# A nanobody against a PIN domain protein

How can a binder cover oily side chains when charged and polar groups sit right beside them? Burying hydrocarbon is usually favorable, but taking water from a charge is costly unless a partner replaces it. This site, on a PIN domain-containing protein from Clostridiaceae, presents both kinds of surface.

Target sequence: MMVREYLLDANIVITIWSKYPELFDIIEKYSWVNFNISESIAKELCKKEFKEVNGTPVLSNKFLKLLNHIVNDEVHDINKNNKNHIKIKYNYKNKFYFINGSKISSNDYNLICICEKNEKYTLVTGDKNILKSAVSILGPSKVMNFENFIEDLKQNEILIEDNCPLSSKNNTSYY

Starting nanobody (VHH), 113 residues: QVQLQESGGGLVQPGGSLRLSCAASGTTYPLIGVGWYRQAPGKERELVASILINGPPKYAESVEGRFTISRDNVKNTLYLQMNSLKPEDTAMYYCRDEFLDSWGQGTQVTVSS

Predicted structure:
């Protein structure tokens, strides 16, 4: 049985926490789908969810629920032999990447590297620059936005009408 | 503030073994990502091994097959089992909380005949 593995950027996690807080719990009920965040994305989210209370570090419950979903970082030179028209430049001073002129954070470049090394992952991102860069490197079947992600969950029988975050109760927000 | 205390260093002959420990305190959760680093005299600090709370361990190529990182989440303690030690493993060894960027004080490992 093939397990559907999603890899989420930080903005997707924040969107789910903000607007669809039960979605992660729904996904965890099923053995044929899984969601993941990279070590670098987890560190980014950890800084946002960390507070110090009387000298003791405290992390939010929503972040602690992600601990089972953290995967190792991957950083490497993207294999250009199969992608001749892709230009990748690294800015050593500010530590970010350009992929065909689009500025990509080191954390987001890491996500692309994880997906290139491990074909099982599908990248989920709402950022236009990451979407275009990732599609050019990984191919369109390995990258999706939030709406595609929700539709893919429906096609994998994870979401039904009564638990779907894009249900039609307030339709003007989703067109 | 997370506090990390290393122990288990010492002097050992080539081919010998040591087990390093890193005890964590000052936190209400298990450490999420932790690693062992080392710094030899005149060299930069380098990653030796790391492990996420639920991920497989990662090793530097120079130690893979000889070193084993493990953790005890109940004691909040990180371990590094070092086997088949070589003189080039001589260094100060540091424990790090990768997520909160906290370092221990270090424990010296010296491998010489």
């Amino acid at each position: 049985m093939m397990v559907r593995e999603y890899l989420l950027d930080a903005n997707i996690v924040i969107t789910i926490w903000s607007k669809y807080p039960e979605l992660f719990d729904i996904i965890e009920k099923y053995s044929w789908v899984n969601f993941n965040i990279s070590e670098s994305i987890a560190k980014e989210l950890c800084k946002k969810e960390f507070k110090e209370v009387n000298g003791t570090p405290v992390l939010s419950n929503k972040f602690l629920k992600l601990l089972n979903h953290i995967v190792n970082d991957e950083v490497h030179d993207i294999n250009k032999n199969n992608k001749n028209h892709i230009k990748i430049k690294y800015n050593y001073k500010n530590k970010f990447y350009f992929i065909n002129g689009s500025k990509i954070s080191s954390n987001d470049y890491n996500l692309i590297c994880i997906c290139e090394k491990n074909e099982k992952y599908t990248l989920v991102t709402g950022d236009k620059n990451i979407l275009k860069s990732a599609v050019s490197i990984l191919g369109p079947s390995k990258v999706m936005n939030f709406e595609n992600f929700i539709e893919d969950l429906k096609q994998n029988e994870i979401l039904i009408e009564d638990n779907c975050p894009l249900s039609s109760k307030n339709n003007t927000s989703y067109y | 503030q997370v506090q990390l205390q290393e122990s288990g260093g010492g002097l050992v002959q080539p081919g010998g073994s040591l087990r390093l420990s890193c005890a964590a305190s000052g936190t209400t959760y298990p450490l999420i990502g932790v690693g062992w680093y080392r710094q030899a005299p005149g060299k930069e600090r380098e990653l030796v091994a790391s492990i996420l709370i639920n991920g497989p361990p990662k090793y530097a190529e120079s130690v893979e097959g000889r070193f084993t990182i493990s953790r005890d989440n109940v004691k909040n303690t990180l371990y590094l089992q070092m086997n088949s030690l070589k003189p080039e493993d001589t260094a100060m060894y540091y424990c790090r909380d990768e997520f909160l960027d906290s370092w221990g004080q270090g424990t010296q490992v010296t491998v010489s005949s």

All structures and outcomes here are computed predictions, with no laboratory measurement behind them. Numbering runs sequentially along each chain and follows no antibody scheme. Each trial makes one or more swaps in the template, the best nanobody so far, and is compared with it. CDR1, CDR2 and CDR3 are the nanobody's binding loops.

## CDR2 and its neighboring loops

Is Leu52Ala good or bad for binding, given that this CDR2 leucine rests against the target's Glu39, Ile70 and Asn72? Bad, by prediction, and the starting design remains the template. Alanine keeps only Glu39. New contacts elsewhere, including a hydrogen bond from binder Lys58 to the backbone of target Asp73, apparently cannot repay the lost packing.

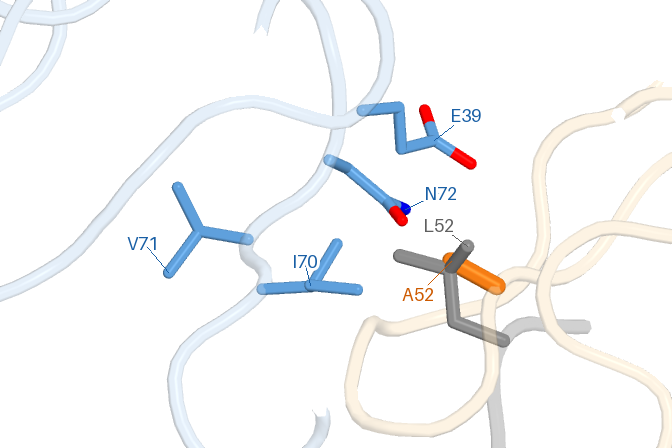
Leu52Ala near target Glu39, Ile70, Val71 and Asn72, with the old side chain gray, the new one orange and target residues blue. In every panel, a dashed line is a polar contact in that particular model; some don't hold up in repeat predictions, and the text doesn't count them.

Does Leu52Phe, which offers those same target residues a ring, strengthen or weaken the complex? It is predicted to weaken it greatly. No reliable bound arrangement emerges, perhaps because a broad, rigid ring fits poorly where a branched chain sits.

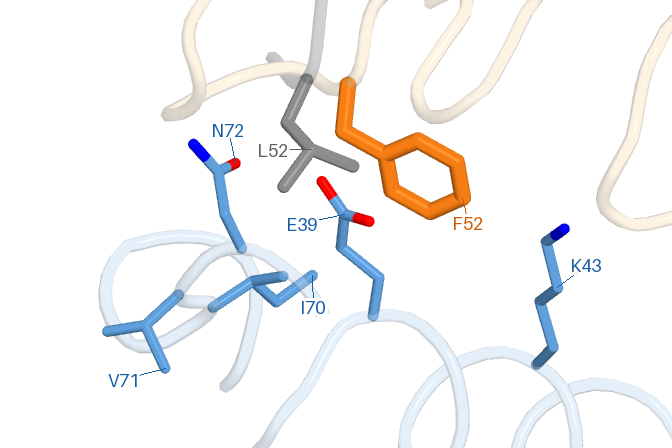
Leu52Phe among target Glu39, Lys43, Ile70 and Asn72.

Binder Thr28 grazes target Thr56 and Pro57, while binder Ile53 and Lys58 meet target Leu67 and Asn72, respectively. Is binding diminished by Thr28Ser, Ile53Glu and Lys58Gln together? Yes, predicted binding falls sharply, and the nanobody's placement becomes uncertain. A carboxylate against oily Leu67 is a plausible cause, though no swap is isolated.

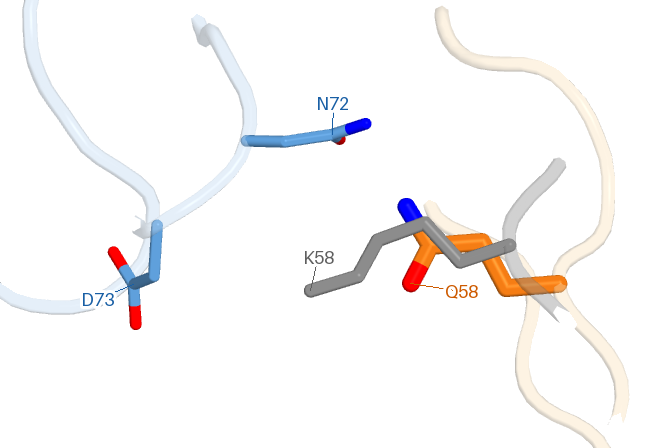
Lys58Gln beside target Asn72 and Asp73.

## The flanks of the site

In CDR3, Leu100 lies against target Phe50 and Pro57. What is the binding outcome of Leu100Met? Predicted binding is about unchanged, so the template keeps leucine. Methionine holds Phe50 without Pro57, suggesting some tolerance among hydrophobic side chains here.

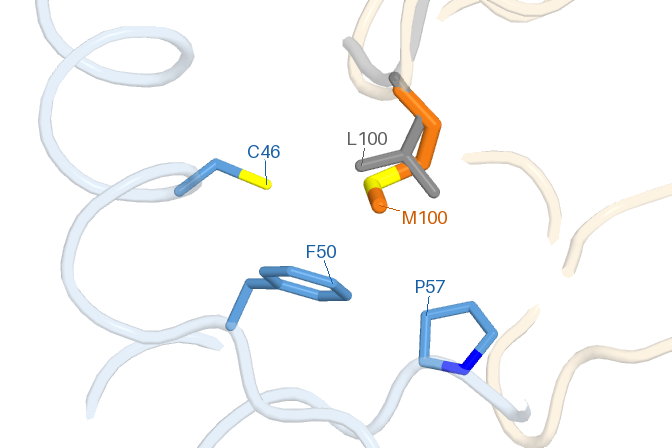
Leu100Met near target Cys46, Phe50 and Pro57.

Binder Tyr29 touches target Leu59, and binder Asn54 hydrogen-bonds to target Asn68 and the Leu67 backbone. Do Tyr29Asp and Asn54Tyr, together with Leu100Met, improve, impair or maintain binding? They are expected to impair it severely, and no dependable complex is modelled. Since Leu100Met is neutral alone, suspicion falls elsewhere, perhaps on trading a ring for a charge beside Leu59.

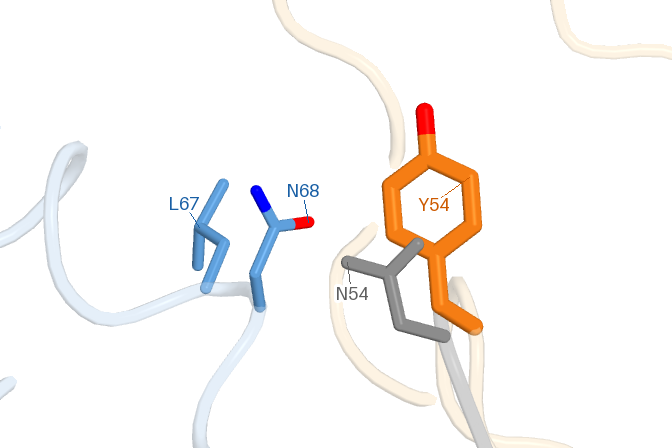
Asn54Tyr near target Leu67 and Asn68, with the variant laid onto the earlier design's pose.

Gly55 in CDR2 has no lasting contact with the target. Is Gly55Arg good or bad for binding? Good, by prediction, and it enters the template. Arginine reaches target Val71, although binder Asn54 and Lys58 lose their packing against target Asn68 and Asn72. The long side chain probably helps by covering surface that glycine cannot.

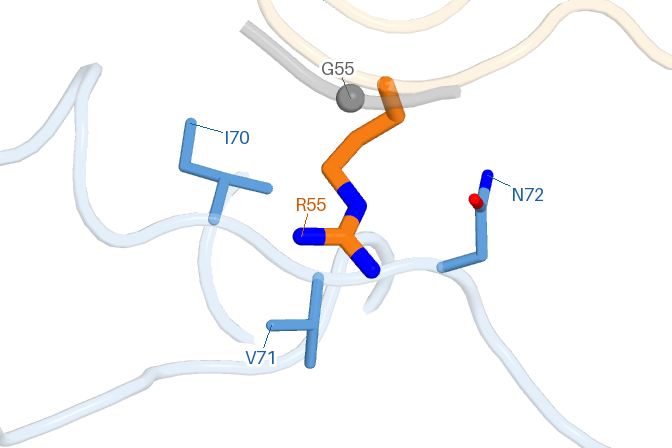
Gly55Arg beside target Ile70, Val71 and Asn72.

## The helix facing CDR3

Binder Arg55 now meets target Val71, binder Lys58 skims target Asn72 and Asp73, and Phe99 in CDR3 covers a target helix at Glu39, Ala42, Lys43 and Cys46. Do Arg55Lys, Lys58Leu and Phe99Tyr together strengthen or weaken the complex? They greatly weaken it in the prediction. With no trustworthy structure, contacts cannot show which swap is responsible.

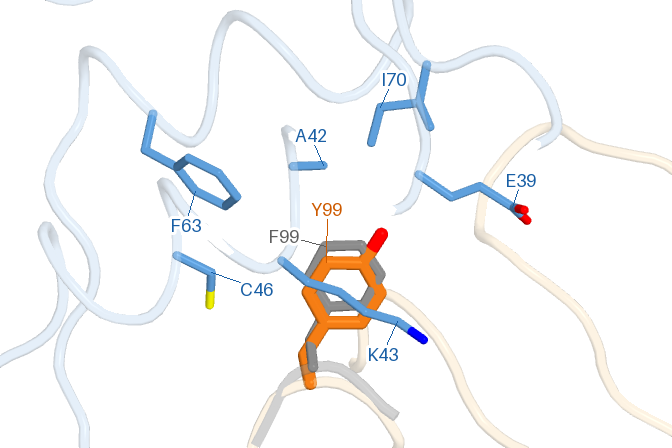
Phe99Tyr among target Glu39, Ala42, Lys43, Cys46, Phe63 and Ile70.

Is binding diminished by Phe99Trp alone, which enlarges the ring on that same helix? Yes, predicted binding is much diminished. Tryptophan keeps the helix contacts and adds target Phe63 and Ile70, while binder Ile32 loses Phe63. The larger ring may crowd its neighbors, so touching more of the target need not mean fitting better.

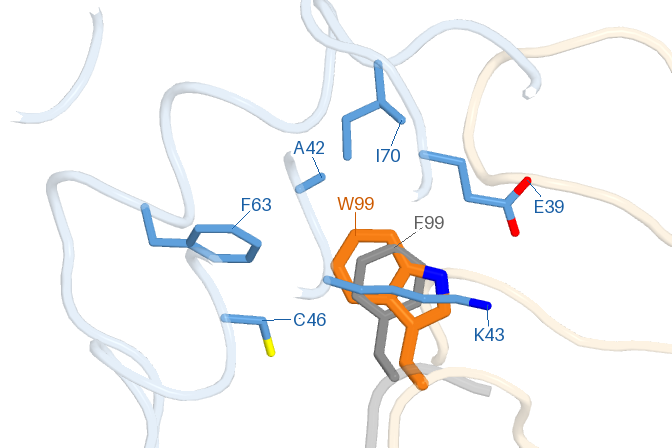
Phe99Trp among target Glu39, Ala42, Lys43, Cys46, Phe63 and Ile70.

## The surface under CDR1 and CDR2

In the template, Asn54 of CDR2 hydrogen-bonds to target Asn68. What is the outcome of Asn54Tyr by itself? Predicted binding improves, and tyrosine joins Arg55 in the template. The ring lies against target Leu67 and Asn68, packing that is probably worth more than a hydrogen bond for which water competes. Its companions in the earlier triple swap apparently mask this benefit.

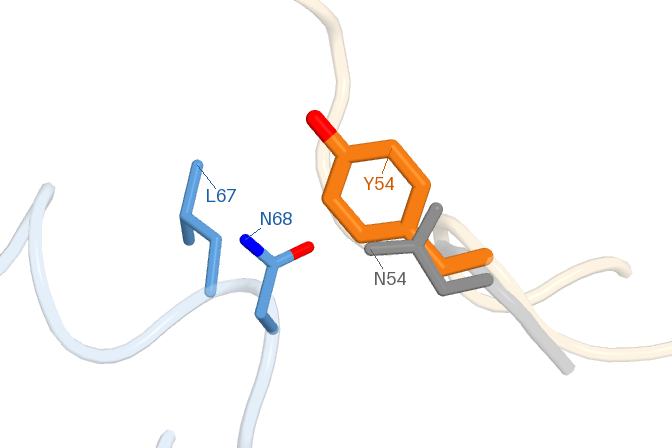
Asn54Tyr beside target Leu67 and Asn68.

In CDR1, Tyr29 touches target Pro57 and Leu59, and Ile32 touches target Phe63 and Leu67; in CDR3, Glu98 forms a salt bridge with target Lys43. Do Tyr29Phe, Ile32Phe and Glu98Asp together improve, impair or maintain binding? They are predicted to impair it heavily, leaving the binding geometry unresolved. Extra bulk at position 32 or a shorter reach at 98 could contribute, but the effects cannot be separated.

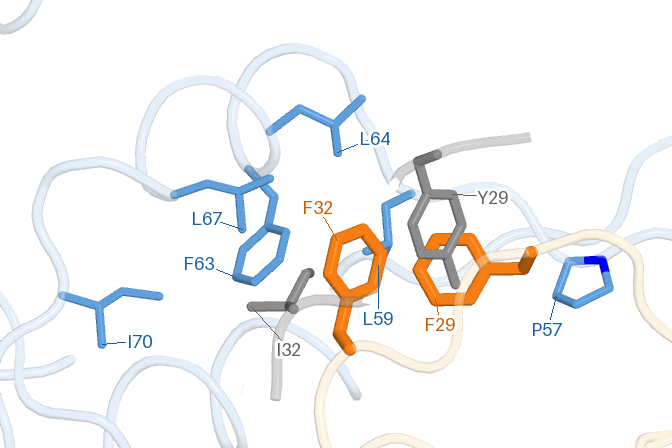
Ile32Phe and Tyr29Phe near target Pro57, Leu59, Phe63 and Leu67.

The template's Arg55 now hydrogen-bonds to the backbone of target Ile70. Is Arg55Ile good or bad for binding? Very bad, as computed. Isoleucine settles against target Ile70 and Val71, while binder Leu52 loses both, and binder Lys58 gains a salt bridge to target Glu39. The likely cost is the missing hydrogen bond together with the disturbed leucine packing.

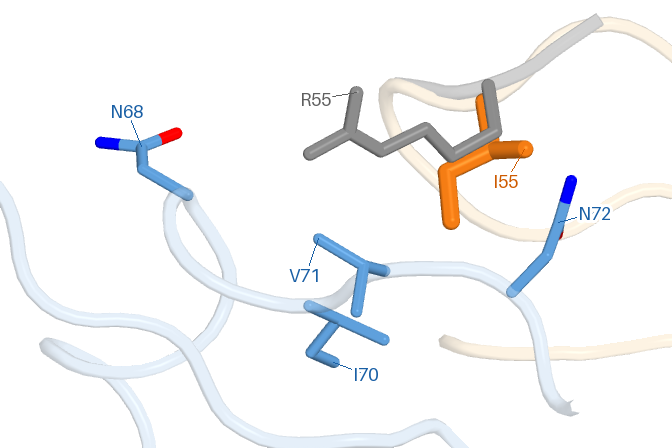
Arg55Ile near target Asn68, Ile70, Val71 and Asn72.

## Around the target's Glu39 and Lys43

Does Glu98Arg, which reverses the binder charge paired with target Lys43, strengthen or weaken the complex? The modelled complex is far weaker, with no reliable placement. In this template, the swap probably turns an attraction into a repulsion that nothing offsets.

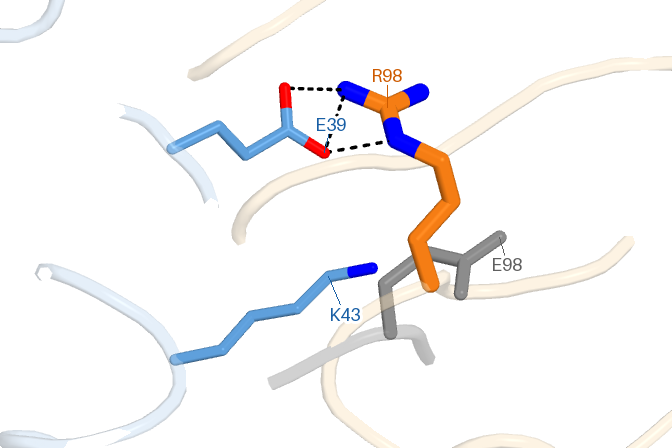
Glu98Arg beside target Glu39 and Lys43.

Binder Ile32 meets target Phe63 and Leu67, binder Leu52 spans target Glu39 and Ile70 through Asn72, and binder Tyr54 covers target Leu67 and Asn68. Is binding diminished by Ile32Thr, Leu52Arg and Tyr54Arg together? Yes, steeply, according to the prediction, and no clear binding mode remains. Making these packing residues more polar at once plausibly strips away hydrophobic contact.

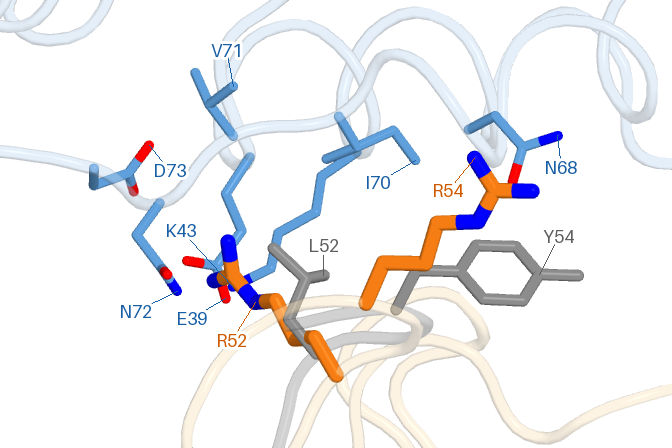
Leu52Arg and Tyr54Arg near target Glu39, Asn68, Ile70 and Asn72, with the variant laid onto the earlier design's pose.

In CDR3, Glu98 pairs with target Lys43, Phe99 covers the target helix from Glu39 to Cys46, and Leu100 meets target Phe50 and Pro57. What is the outcome of combining Glu98Arg, Phe99Met and Leu100Phe? Predicted binding improves, and all three enter the template.

Arg98 forms a salt bridge with target Glu39, Met99 keeps the helix contacts, and Phe100 lies against target Cys46 and Phe50. Binder Asp101 takes over the pairing with target Lys43, although the like charge of binder Arg96 also comes near that lysine. Because Glu98Arg fares so poorly alone, its neighbors may let the loop rearrange and exchange charge partners. No single swap can claim the gain.

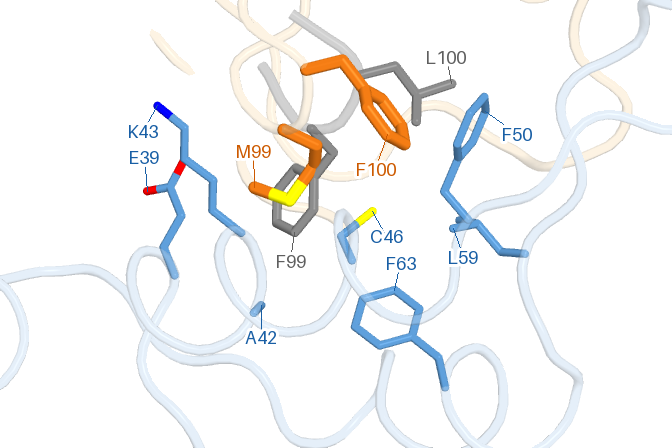
Phe99Met and Leu100Phe near target Glu39, Ala42, Lys43, Cys46 and Phe50.

Binder Leu52 still rests on target Glu39, Ile70, Val71 and Asn72. Does Leu52Arg alone improve, impair or maintain binding? It is expected to impair it greatly, and leucine stays. The variant has no convincing bound structure. Despite the nearby glutamate, this spot probably needs compact hydrophobic packing more than an opposite charge.

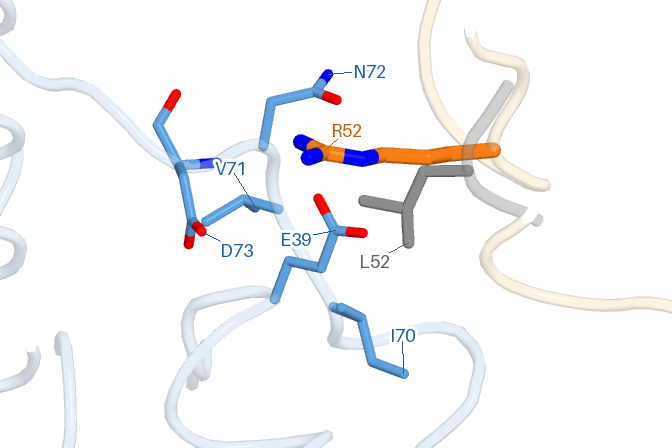
Leu52Arg near target Glu39 and Ile70 through Asp73, with the variant laid onto the earlier design's pose.

Binder Met99 lies across target Glu39, Ala42, Lys43 and Cys46. Is Met99Ser good or bad for binding? Very bad, by prediction, and the nanobody cannot be placed with confidence. Serine is probably too short and polar to cover this helix face.

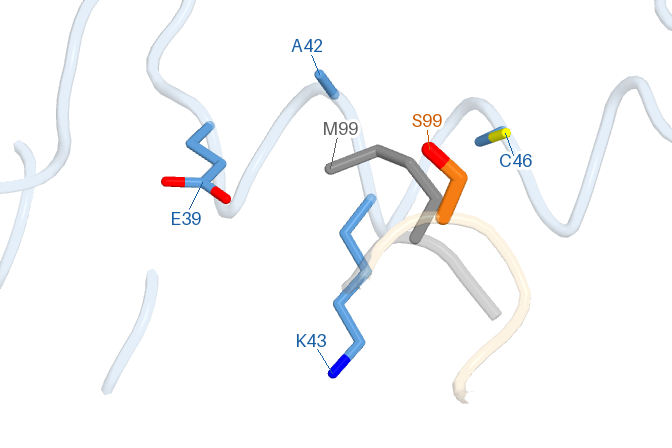
Met99Ser near target Glu39, Ala42, Lys43 and Cys46, with the variant laid onto the earlier design's pose.

## The whole interface

The best design carries Asn54Tyr, Gly55Arg, Glu98Arg, Phe99Met and Leu100Phe. Its predicted binding is far better than the starting nanobody's, and its interface is modelled with confidence.

Final sequence: QVQLQESGGGLVQPGGSLRLSCAASGTTYPLIGVGWYRQAPGKERELVASILIYRPPKYAESVEGRFTISRDNVKNTLYLQMNSLKPEDTAMYYCRDRMFDSWGQGTQVTVSS

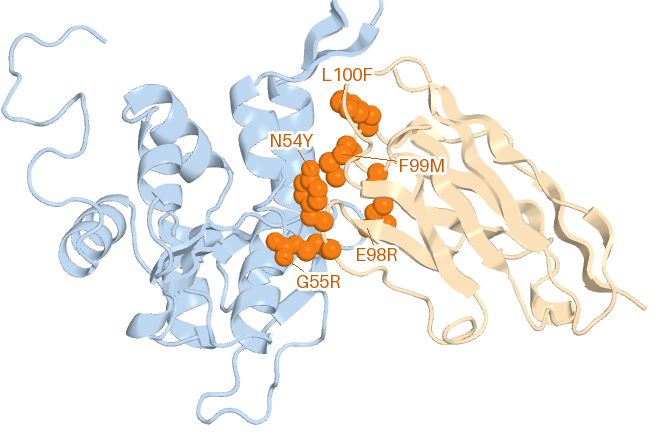
The final complex, with the target pale blue, the binder pale orange and side chains that differ from the start as orange spheres.

What does this target want from a binder? The predictions favor well-sized hydrophobic side chains with polar partners around them. In CDR2, that means leucine at 52, where alanine, phenylalanine and arginine all fare worse; tyrosine at 54 against target Leu67 and Asn68; and arginine at 55, hydrogen-bonding to the target backbone at Asn68 and Ile70. Binder Tyr29, Ile32 and Ile53 cover the target's oily Leu59, Phe63 and Leu67, though none is tested alone.

In CDR3, the predictions favor Arg98, Met99 and Phe100 as a set, placing a flexible hydrophobic chain on the helix and a ring on target Phe50, with opposite charges facing target Glu39 and Lys43. They argue against tryptophan or serine at binder position 99, isoleucine at 55, charge in place of hydrophobic packing, and reversing the charge at 98 without the neighboring swaps.